# Reading a helical interface, one mutation at a time

## The two sequences

The target is a type III secretion protein from Burkholderiales, and the binder is a 65-residue minibinder. All the structures here are models, and whether a mutation helps, hurts or leaves binding alone is likewise a computed judgment, not a measurement.

Target sequence: MSNTEIKALRTLVMVRKRQGERLEEALKAQRQALADAEAARAQAEEHRETCVQRHQEAEQDRLALTSGVFTPAALRAQDFRIQDLASAIVQAAQALQQQDAQVNRQREQVDAVQAAIRRNNQRIEGFENRIAVLRSLREQAAEELAEEETEETAVAKLCMRRRNREQAEA

Starting binder: MSIERLISSASSEFKRDFEKIKKYVRGGDEEKIEKLIKKLAKGDDEEMVEALLMYLIKLIREASR

Modelled complex:
């Protein structure tokens, strides 16, 4: 029965190692997805910073406009542009927040796959440790049997030598 | 998940293998157990293969006490 337990454990190790290979492939894919999400966040952050800069430049343009000769229509147009740029900042900030959430979700996915790999490796180690124990027990039993057989053989040889000596003296 | 929970939703092949495990371990039929292990190693449903092997190991340990 210990030999069949070892064979069942070895089969479990094989199954778990196949699963581990698939988990490593999934980790590679999830790490790529995280890198893509981080790049998208960086682009959204750069866009928000650009929107802020455009708004600030439009404020400076308005100041320059009011320092010279201008029409009421030109001032209203500039104020409308500043309002549009302020709205663009709000929209860019909301888009960045959505990208932050996506990055966090991808980090959680990477963490989940890594935890699955660690748990799978721990299971494999447990099975392999049990196999080692069972193999050691088998080796001890085989050594004890070999010692008994050696003793029986030695006794048989001593009996045969005595018998041969007795026959020769006769 | 315990093997008893899996049985209610299991395929007929899984249920037959589950009953074979009980029969072969009770009878101490190591040759049939080895053949079943080889069959399970080739199975496509790794969750079911693992459940059956874990159950087999559990019964072998119980029989050796």
């Amino acid at each position: 029965m210990s030999n069949t337990e070892i064979k069942a454990l070895r089969t479990l190790v094989m199954v778990r190692k196949r699963q581990g290979e698939r988990l490593e492939e999934a980790l590679k894919a999830q790490r790529q997805a995280l890198a893509d999400a981080e790049a998208a966040r960086a682009q959204a952050e750069e866009h928000r910073e650009t929107c802020v800069q455009r708004h600030q430049e439009a404020e400076q343009d308005r100041l320059a406009l009011t320092s010279g000769v201008f029409t009421p229509a030109a001032l209203r147009a500039q104020d409308f542009r500043i309002q549009d740029l302020a709205s663009a900042i709000v929209q860019a900030a909301q888009a960045l927040q959505q990208q932050d959430a996506q990055v966090n979700r991808q980090r959680e996915q990477v963490d989940a796959v890594q935890a699955a790999i660690r748990r799978n490796n721990q299971r494999i180690e447990g099975f392999e440790n049990r196999i080692a124990v069972l193999r050691s027990l088998r080796e001890q039993a085989a050594e004890e049997l070999a010692e008994e057989e050696t003793e029986e053989t030695a006794v048989a040889k001593l009996c045969m030598r005595r018998r041969n000596r007795e026959q020769a003296e006769a | 998940m315990s093997i008893e929970r899996l049985i209610s939703s299991a395929s007929s092949e899984f249920k037959r293998d589950f009953e074979k495990i009980k029969k072969y371990v009770r009878g101490g039929d190591e040759e049939k157990i080895e053949k079943l292990i080889k069959k399970l190693a080739k199975g496509d449903d790794e969750e079911m293969v693992e459940a059956l092997l874990m159950y087999l190991i559990k019964l072998i340990r119980e029989a050796s006490r």

## The site

The binder meets the target with two helices, helix 3 and helix 4, joined by a short loop. Most of the target surface lies along one helical stretch, from Thr4 to Arg22, with Arg123, Phe127 and Arg130 alongside. It mixes greasy patches (Ala8, Leu9, Leu12, Val15, Phe127) with many positive charges (Lys7, Arg16, Arg18, Arg22, Arg123, Arg130) and one negative charge, Glu5.

Each trial mutates the parent sequence, the best design so far. Mutations carry forward only when the variant is predicted to beat that parent.

## Where helix 3 and helix 4 meet the target

Trial 1 combines Glu30→Asp on helix 3 with Leu56→Val and Ile57→Glu on helix 4. With these mutations, the binder is predicted to hold the target less firmly, so the parent sequence stays. In the parent, Ile57 nestles against the target's Glu5, Ala8, Leu9 and Leu12, Glu30 bonds to the backbone of Met1, and Leu56 only grazes Ala8. The variant settles into a different pose: Glu57 forms salt bridges with Arg16 and Arg123, Asp30 forms one with Arg18, and Val56 grazes Leu12. Perhaps these new charge pairs don't repay the greasy contact lost at position 57.

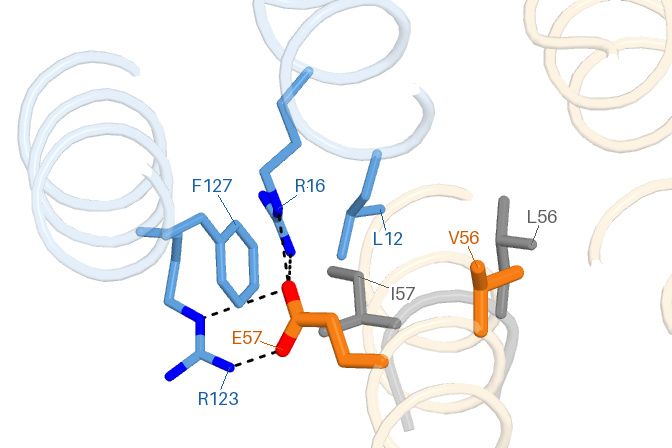
Ile57→Glu and Leu56→Val, with the old side chains in gray, the new ones in orange and the target's Leu12, Arg16, Arg123 and Phe127 in blue. In every panel, a dashed line is a polar contact in that particular model; the text counts only contacts that most of the models share.

Trial 2 makes Glu34→Leu, Leu53→Arg and Arg61→Ser. One would expect this variant to bind the target much more weakly than the parent, which is kept. In the parent, Glu34 forms a salt bridge with the target's Lys7 and a hydrogen bond with Asn3, Leu53 sits against Ala8, Thr11 and Leu12, and Arg61 pairs with Glu5. The variant gives no binding pose that can be trusted, so there are no new contacts to read. A likely factor is that the swaps put charge where grease was and grease where charge was.

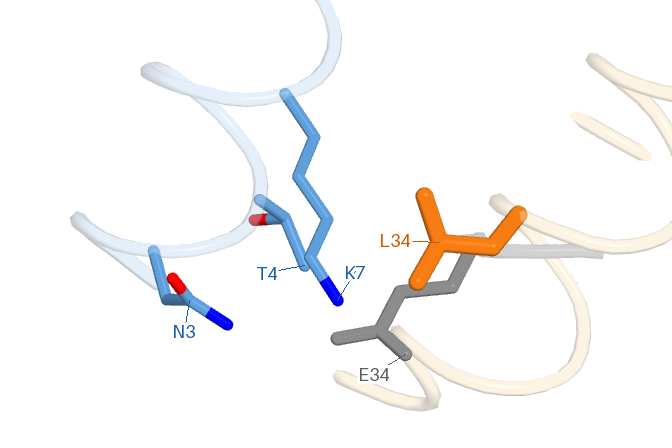
Glu34→Leu, laid onto the parent's pose, near the target's Asn3, Thr4 and Lys7.

Trial 3 tries Glu30→Asp, Met54→Phe and Arg61→Gln. Swap these in and the binder is predicted to end up about level with the parent sequence, which stays. Asp30 still bonds to the backbone of Met1 and touches Thr4. Phe54 grazes Leu12, where Met54 lay against both Leu12 and Phe127, and the unchanged Ile33 loses Met1. Gln61 trades the salt bridge with Glu5 for a hydrogen bond; being polar, it may keep enough of that partnership to help offset the losses.

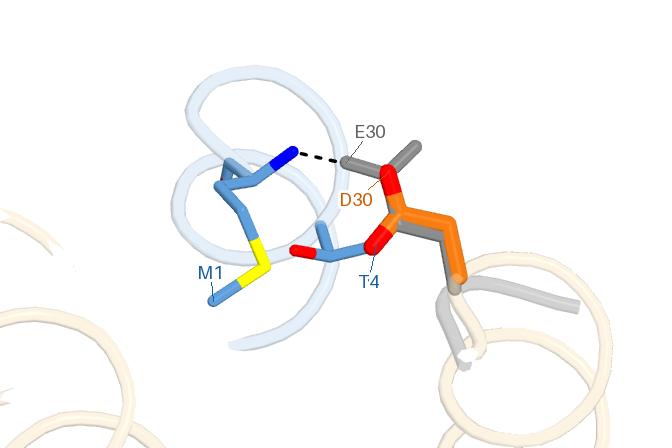
Glu30→Asp beside the target's Met1 and Thr4.

Trial 4 changes three greasy positions: Ile37→Glu, Leu53→Met and Ile57→Leu. With them, the binder is predicted to hold the target far less firmly, and the parent stays. Ile37 rests on the target's Lys7 and Ala8, while Leu53 and Ile57 cover the surface from Glu5 to Leu12. The model finds no reliable placement for the variant. The negative charge at position 37 is the most drastic change and a plausible cause, but the trial can't separate it from the other two.

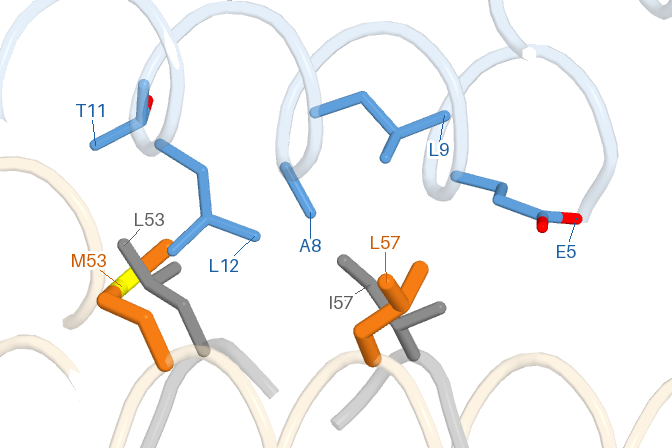
Ile57→Leu and Leu53→Met, with the target's Glu5, Ala8, Leu9, Thr11 and Leu12.

## The inner face of helix 3

Trial 5 makes a single mutation, Ile37→Asp. One would expect it to bind the target much more weakly than the parent sequence, which is retained. No dependable pose emerges, but here the blame falls on one residue. Aspartate is small and charged, so it probably can't replace isoleucine's greasy contact with Ala8, even with Lys7 close by.

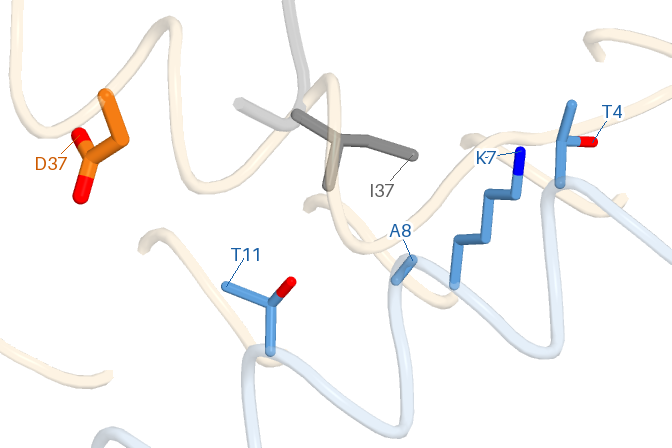
Ile37→Asp, laid onto the parent's pose, near the target's Thr4, Lys7, Ala8 and Thr11.

Trial 6 is another single mutation, Ala41→Gly, near the end of helix 3. Swap it in and the binder is predicted to end up stronger, so Gly41 joins the parent sequence. Ala41 only grazes Thr11, Met14 and Arg18 of the target. Gly41 has no side chain to offer, but its backbone makes a hydrogen bond to Arg18. Losing the methyl group may let the backbone come close enough for that.

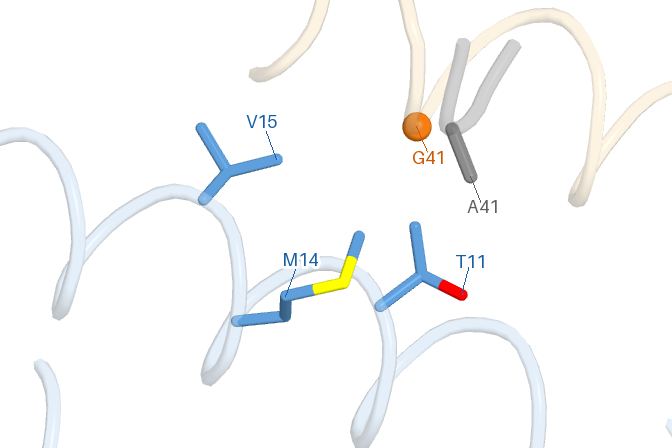
Ala41→Gly beside the target's Thr11, Met14 and Val15.

Trial 7 combines Glu34→Trp, Gly41→Phe and Arg61→Asp. With these, the binder is predicted to hold the target far less firmly, and the parent, with Gly41, remains. Trp34 spreads over Lys7, Ala8 and Thr11 but gives up the salt bridge with Lys7. Phe41 touches Thr11 and Val15 in place of the backbone bond to Arg18. Asp61 pairs with Arg130 but now faces Glu5, a like charge. More surface is touched, yet the lost polar partnerships may cost more.

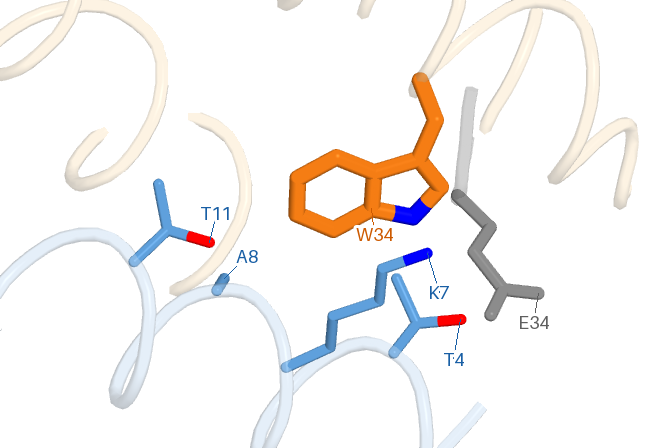
Glu34→Trp against the target's Thr4, Lys7, Ala8 and Thr11.

## The outer end of helix 3

Trial 8 makes Glu30→Gln, Glu34→Gln and Leu53→Phe. One would expect this variant to bind the target much more weakly than the parent sequence, which stays. The two glutamates serve Met1 and Lys7, and Leu53 lies on Thr11 and Leu12. No convincing pose is found. Glutamine has no charge to pair with Lys7, which may matter, though the larger phenylalanine could be equally at fault.

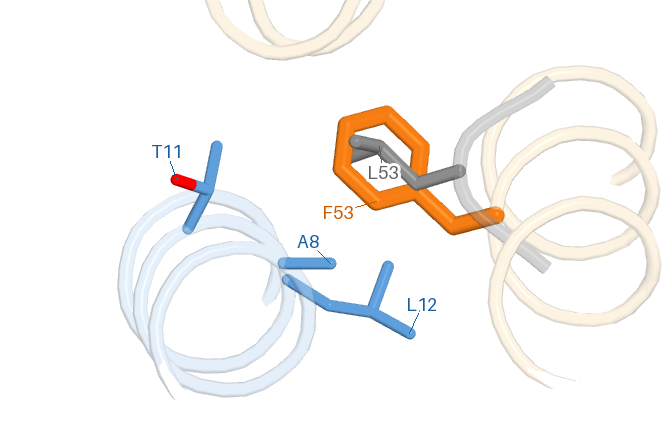
Leu53→Phe near the target's Ala8, Thr11 and Leu12.

Trial 9 makes Ile33→Pro, Glu34→Asp and Ile60→Val. Swap these in and the binder is predicted to perform about as well as the parent, which is kept. Pro33 merely brushes Thr4, where Ile33 touched Met1 and Thr4. Val60 keeps Met1 and Thr4 but loses Glu5, and the unchanged Leu56 picks up Thr4. Asp34 carries the same charge as glutamate and holds its salt bridge with Lys7, which may help explain the steady result.

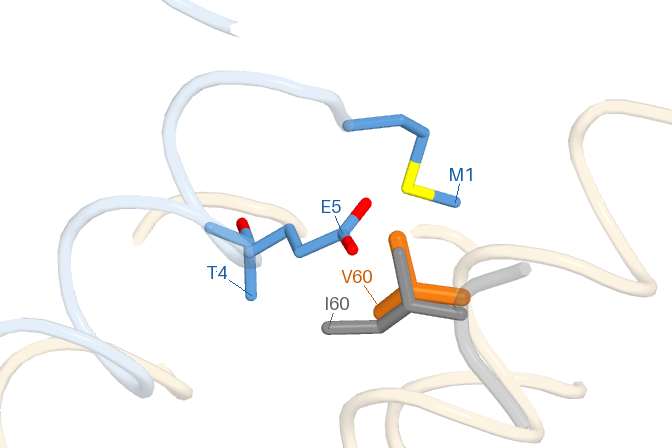
Ile60→Val beside the target's Met1, Thr4 and Glu5.

## The loop and the start of helix 4

Trial 10 brings together Glu46→Thr, Met54→Leu and Ile60→Met, all on helix 4. With them, the binder is predicted to hold the target more firmly, and all three enter the parent sequence. Glu46 had a salt bridge with Arg22; Thr46 instead makes hydrogen bonds to Gln19 and Arg22 and touches Val15 and Arg16. Leu54 keeps Leu12 and Phe127, and Met60 keeps Thr4 and Glu5. Nearby, the backbones of Gly43 and Asp44 now bond to Arg18 and Arg22, and Glu47 pairs with Arg16. This richer polar network probably contributes, but the three mutations can't be ranked.

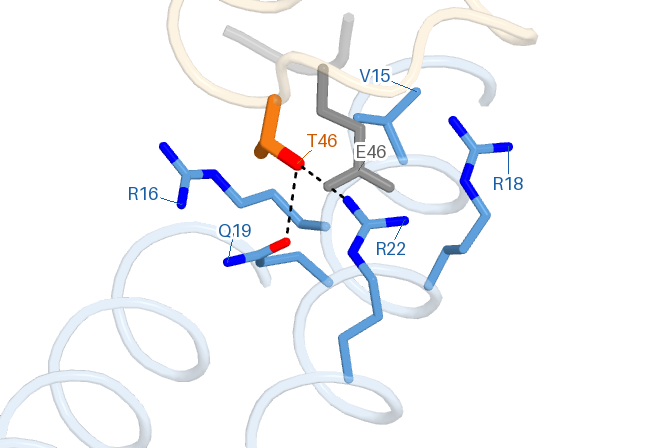
Glu46→Thr among the target's Val15, Arg16, Arg18, Gln19 and Arg22.

Trial 11 makes Glu30→Leu, Asp44→Pro and Arg65→Gln. One would expect this variant to bind the target about as tightly as the parent sequence, which stays. Leu30 swaps a hydrogen bond with Thr4 for contact with Met1, a greasy partner that may suit it. Pro44 loses the backbone bond to Arg22, and residue 65 has no lasting contact before or after.

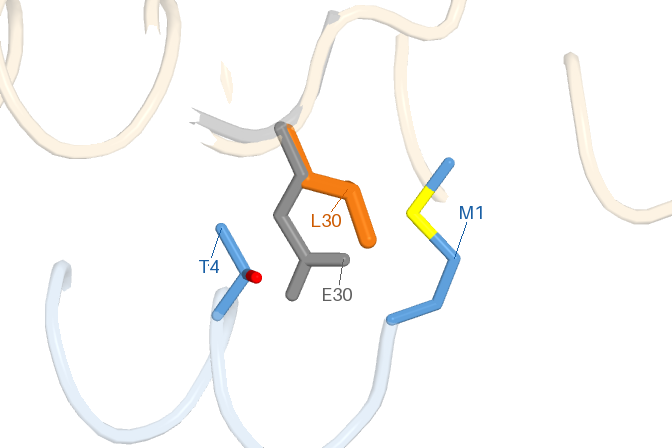
Glu30→Leu near the target's Met1 and Thr4.

Trial 12 makes Glu30→Ala, Gly41→Phe and Val49→Ala. Swap these in and the binder is predicted to end up far weaker, so the parent is unchanged. Gly41 bonds through its backbone to Arg18, and Val49 rests on Val15. The variant has no pose worth interpreting. Bulky phenylalanine in glycine's place is a reasonable suspect, but not an isolated one.

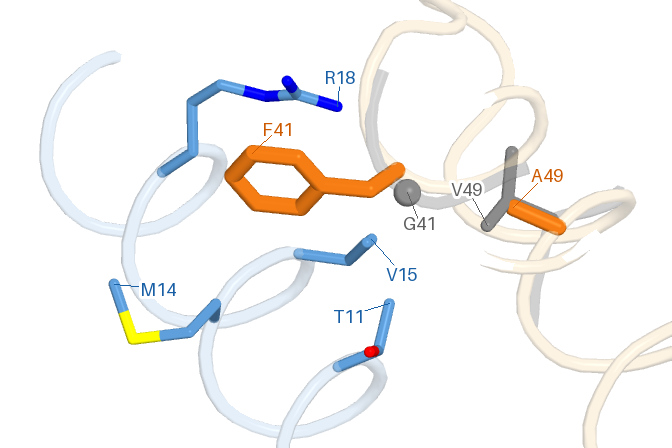
Gly41→Phe and Val49→Ala, with the target's Thr11, Met14, Val15 and Arg18.

## The greasy center of helix 4

Trial 13 tests Ile57→Lys alone. With it, the binder is predicted to hold the target far less firmly, and the parent sequence stays. Lys57 gains a salt bridge with Glu5 and still touches Leu9, but it loses Ala8 and comes near Arg130, another positive charge. That crowding of like charges, on top of the lost greasy contact, likely outweighs the new pair.

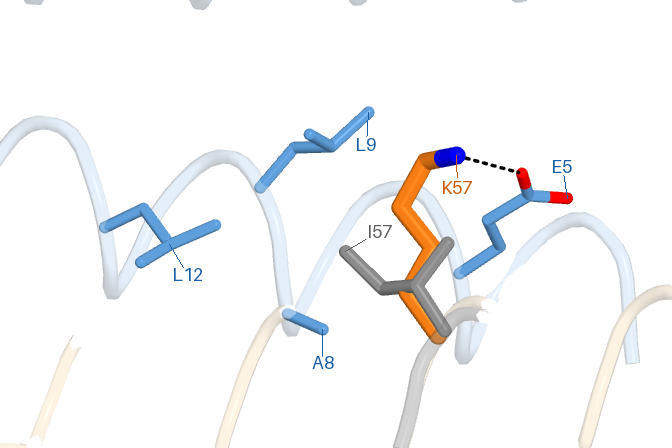
Ile57→Lys beside the target's Glu5, Ala8, Leu9 and Leu12.

Trial 14 tests Ile33→Tyr alone, back on helix 3. One would expect it to bind the target more weakly than the parent, which is retained. Yet Tyr33 touches both Met1 and Thr4, while Ile33 barely reaches Thr4. The contacts don't explain this result.

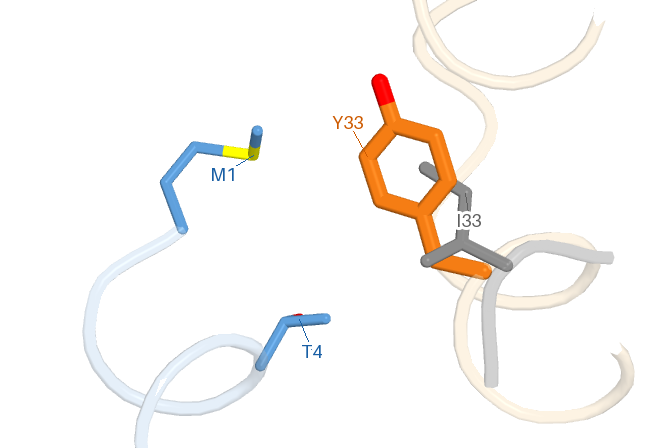
Ile33→Tyr near the target's Met1 and Thr4.

Trial 15 makes Ile37→Ala, Glu50→Trp and Arg61→Asn. Swap these in and the binder is predicted to end up much weaker, leaving the parent as it was. Ile37 covers Ala8 and Thr11, Glu50 forms salt bridges with Arg16 and Arg123, and Arg61 pairs with Glu5. No trustworthy pose replaces them. Neutral tryptophan can't form Glu50's salt bridges, a probable part of the loss.

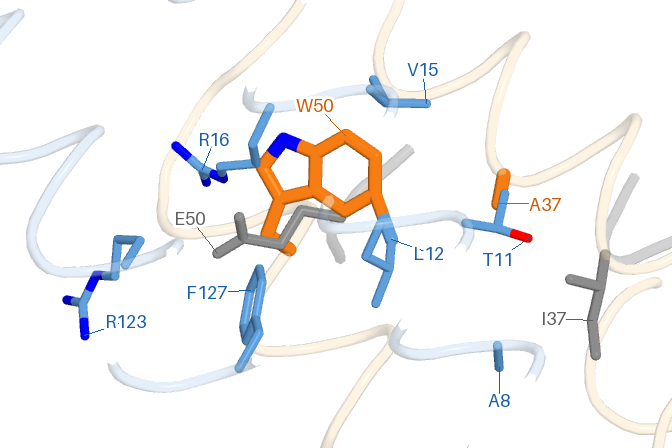
Glu50→Trp and Ile37→Ala, with the target's Ala8, Thr11, Leu12, Val15, Arg16, Arg123 and Phe127.

## The charged rim

Trial 16 makes Glu34→Asp, Asp44→Asn and Glu50→Asp. With these, the binder is predicted to hold the target less firmly, and the parent stays. Both new aspartates keep their salt bridges, but Asp34 no longer rests against Lys7, and Asp50 loses Phe127. Asn44 loses the backbone bond to Arg22. Aspartate's shorter side chain may account for the thinner contacts.

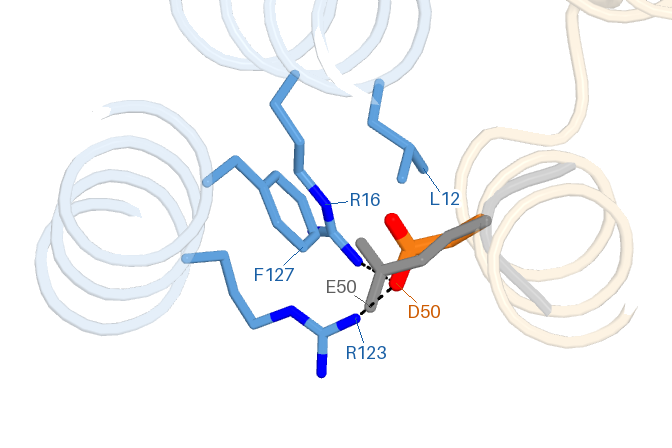
Glu50→Asp among the target's Leu12, Arg16, Arg123 and Phe127.

Trial 17 makes Glu30→Arg, Gly41→Thr and Ile57→Leu. One would expect this variant to bind the target more weakly than the parent sequence, which is kept. Leu57 has the same neighbors as Ile57, and Thr41 keeps the backbone bond to Arg18 while adding Met14. Arg30, however, loses its hydrogen bond with Thr4, and the unchanged Leu54 lets go of Leu12. Those losses may matter, but no single mutation can be blamed.

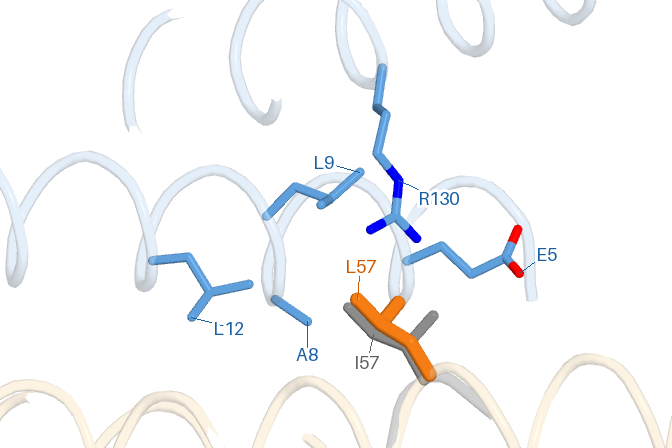
Ile57→Leu with the target's Glu5, Ala8, Leu9, Leu12 and Arg130.

Trial 18 makes Ile33→Phe, Leu54→Phe and Arg61→Leu. Swap these in and the binder is predicted to end up far weaker, so the parent stands. Phe33 gains firmer contact with Thr4, but Phe54 loses Leu12, and Leu61 only skims Glu5. An uncharged leucine can't pair with Glu5, which probably hurts.

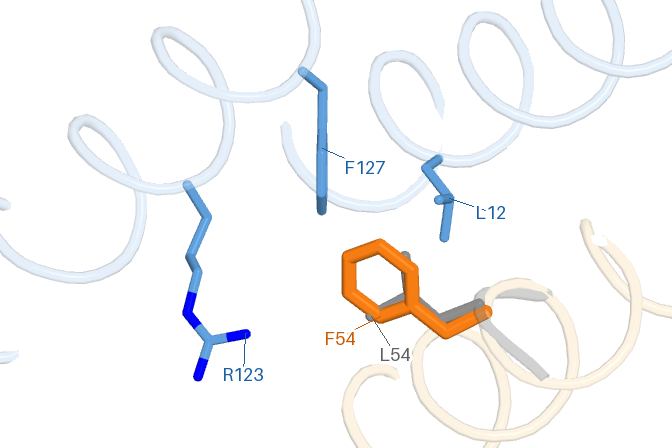
Leu54→Phe near the target's Leu12, Arg123 and Phe127.

## The whole interface

The best design overall is the parent left standing after Trial 18. It carries Ala41→Gly, Glu46→Thr, Met54→Leu and Ile60→Met, and is predicted to bind far more strongly than the starting binder.

Final binder: MSIERLISSASSEFKRDFEKIKKYVRGGDEEKIEKLIKKLGKGDDTEMVEALLLYLIKLMREASR

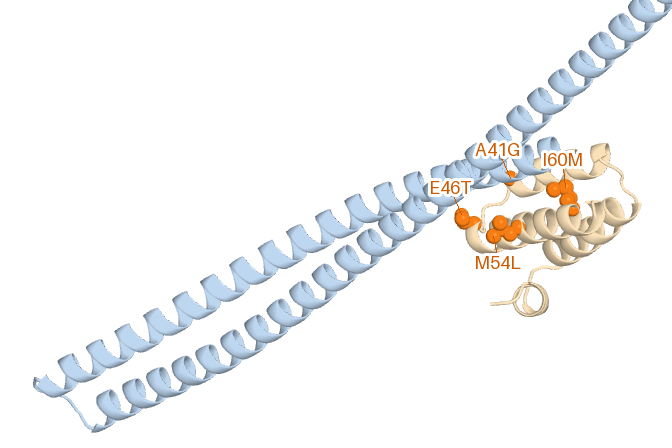
The whole final complex, with the target in pale blue, the binder in pale orange and the side chains that differ from the start as orange spheres.

## What this target wants from a binder

The predictions favor a greasy core flanked by well-placed charges. Position 57 wants isoleucine: lysine alone does great harm, and glutamate and leucine appear only in weaker variants. Position 37 also wants a greasy side chain, since aspartate alone is ruinous. Leucine at 53 and 54 fits the surface around Leu12, though every change at 53 came with others, and phenylalanine at 54 had mixed results.

Around that core, the target's positive charges favor acids: Glu34 for Lys7, and Glu50 for Arg16 and Arg123. Aspartate can keep these salt bridges, but gave mixed results at 34 and came with a weaker variant at 50. At 61, arginine suits Glu5, and glutamine may be tolerated.

Near the loop, the predictions favor glycine at 41, where the backbone can reach Arg18; phenylalanine and threonine there appear only in weaker variants. Threonine at 46 looks promising, though it was never tested alone. Position 30 seems more forgiving, as aspartate and leucine each appear in a variant that holds level.

What to avoid is charge in the greasy core, bulk at position 41, and the assumption that more contact means better binding: Tyr33 touches more of the target and is still predicted to bind more weakly.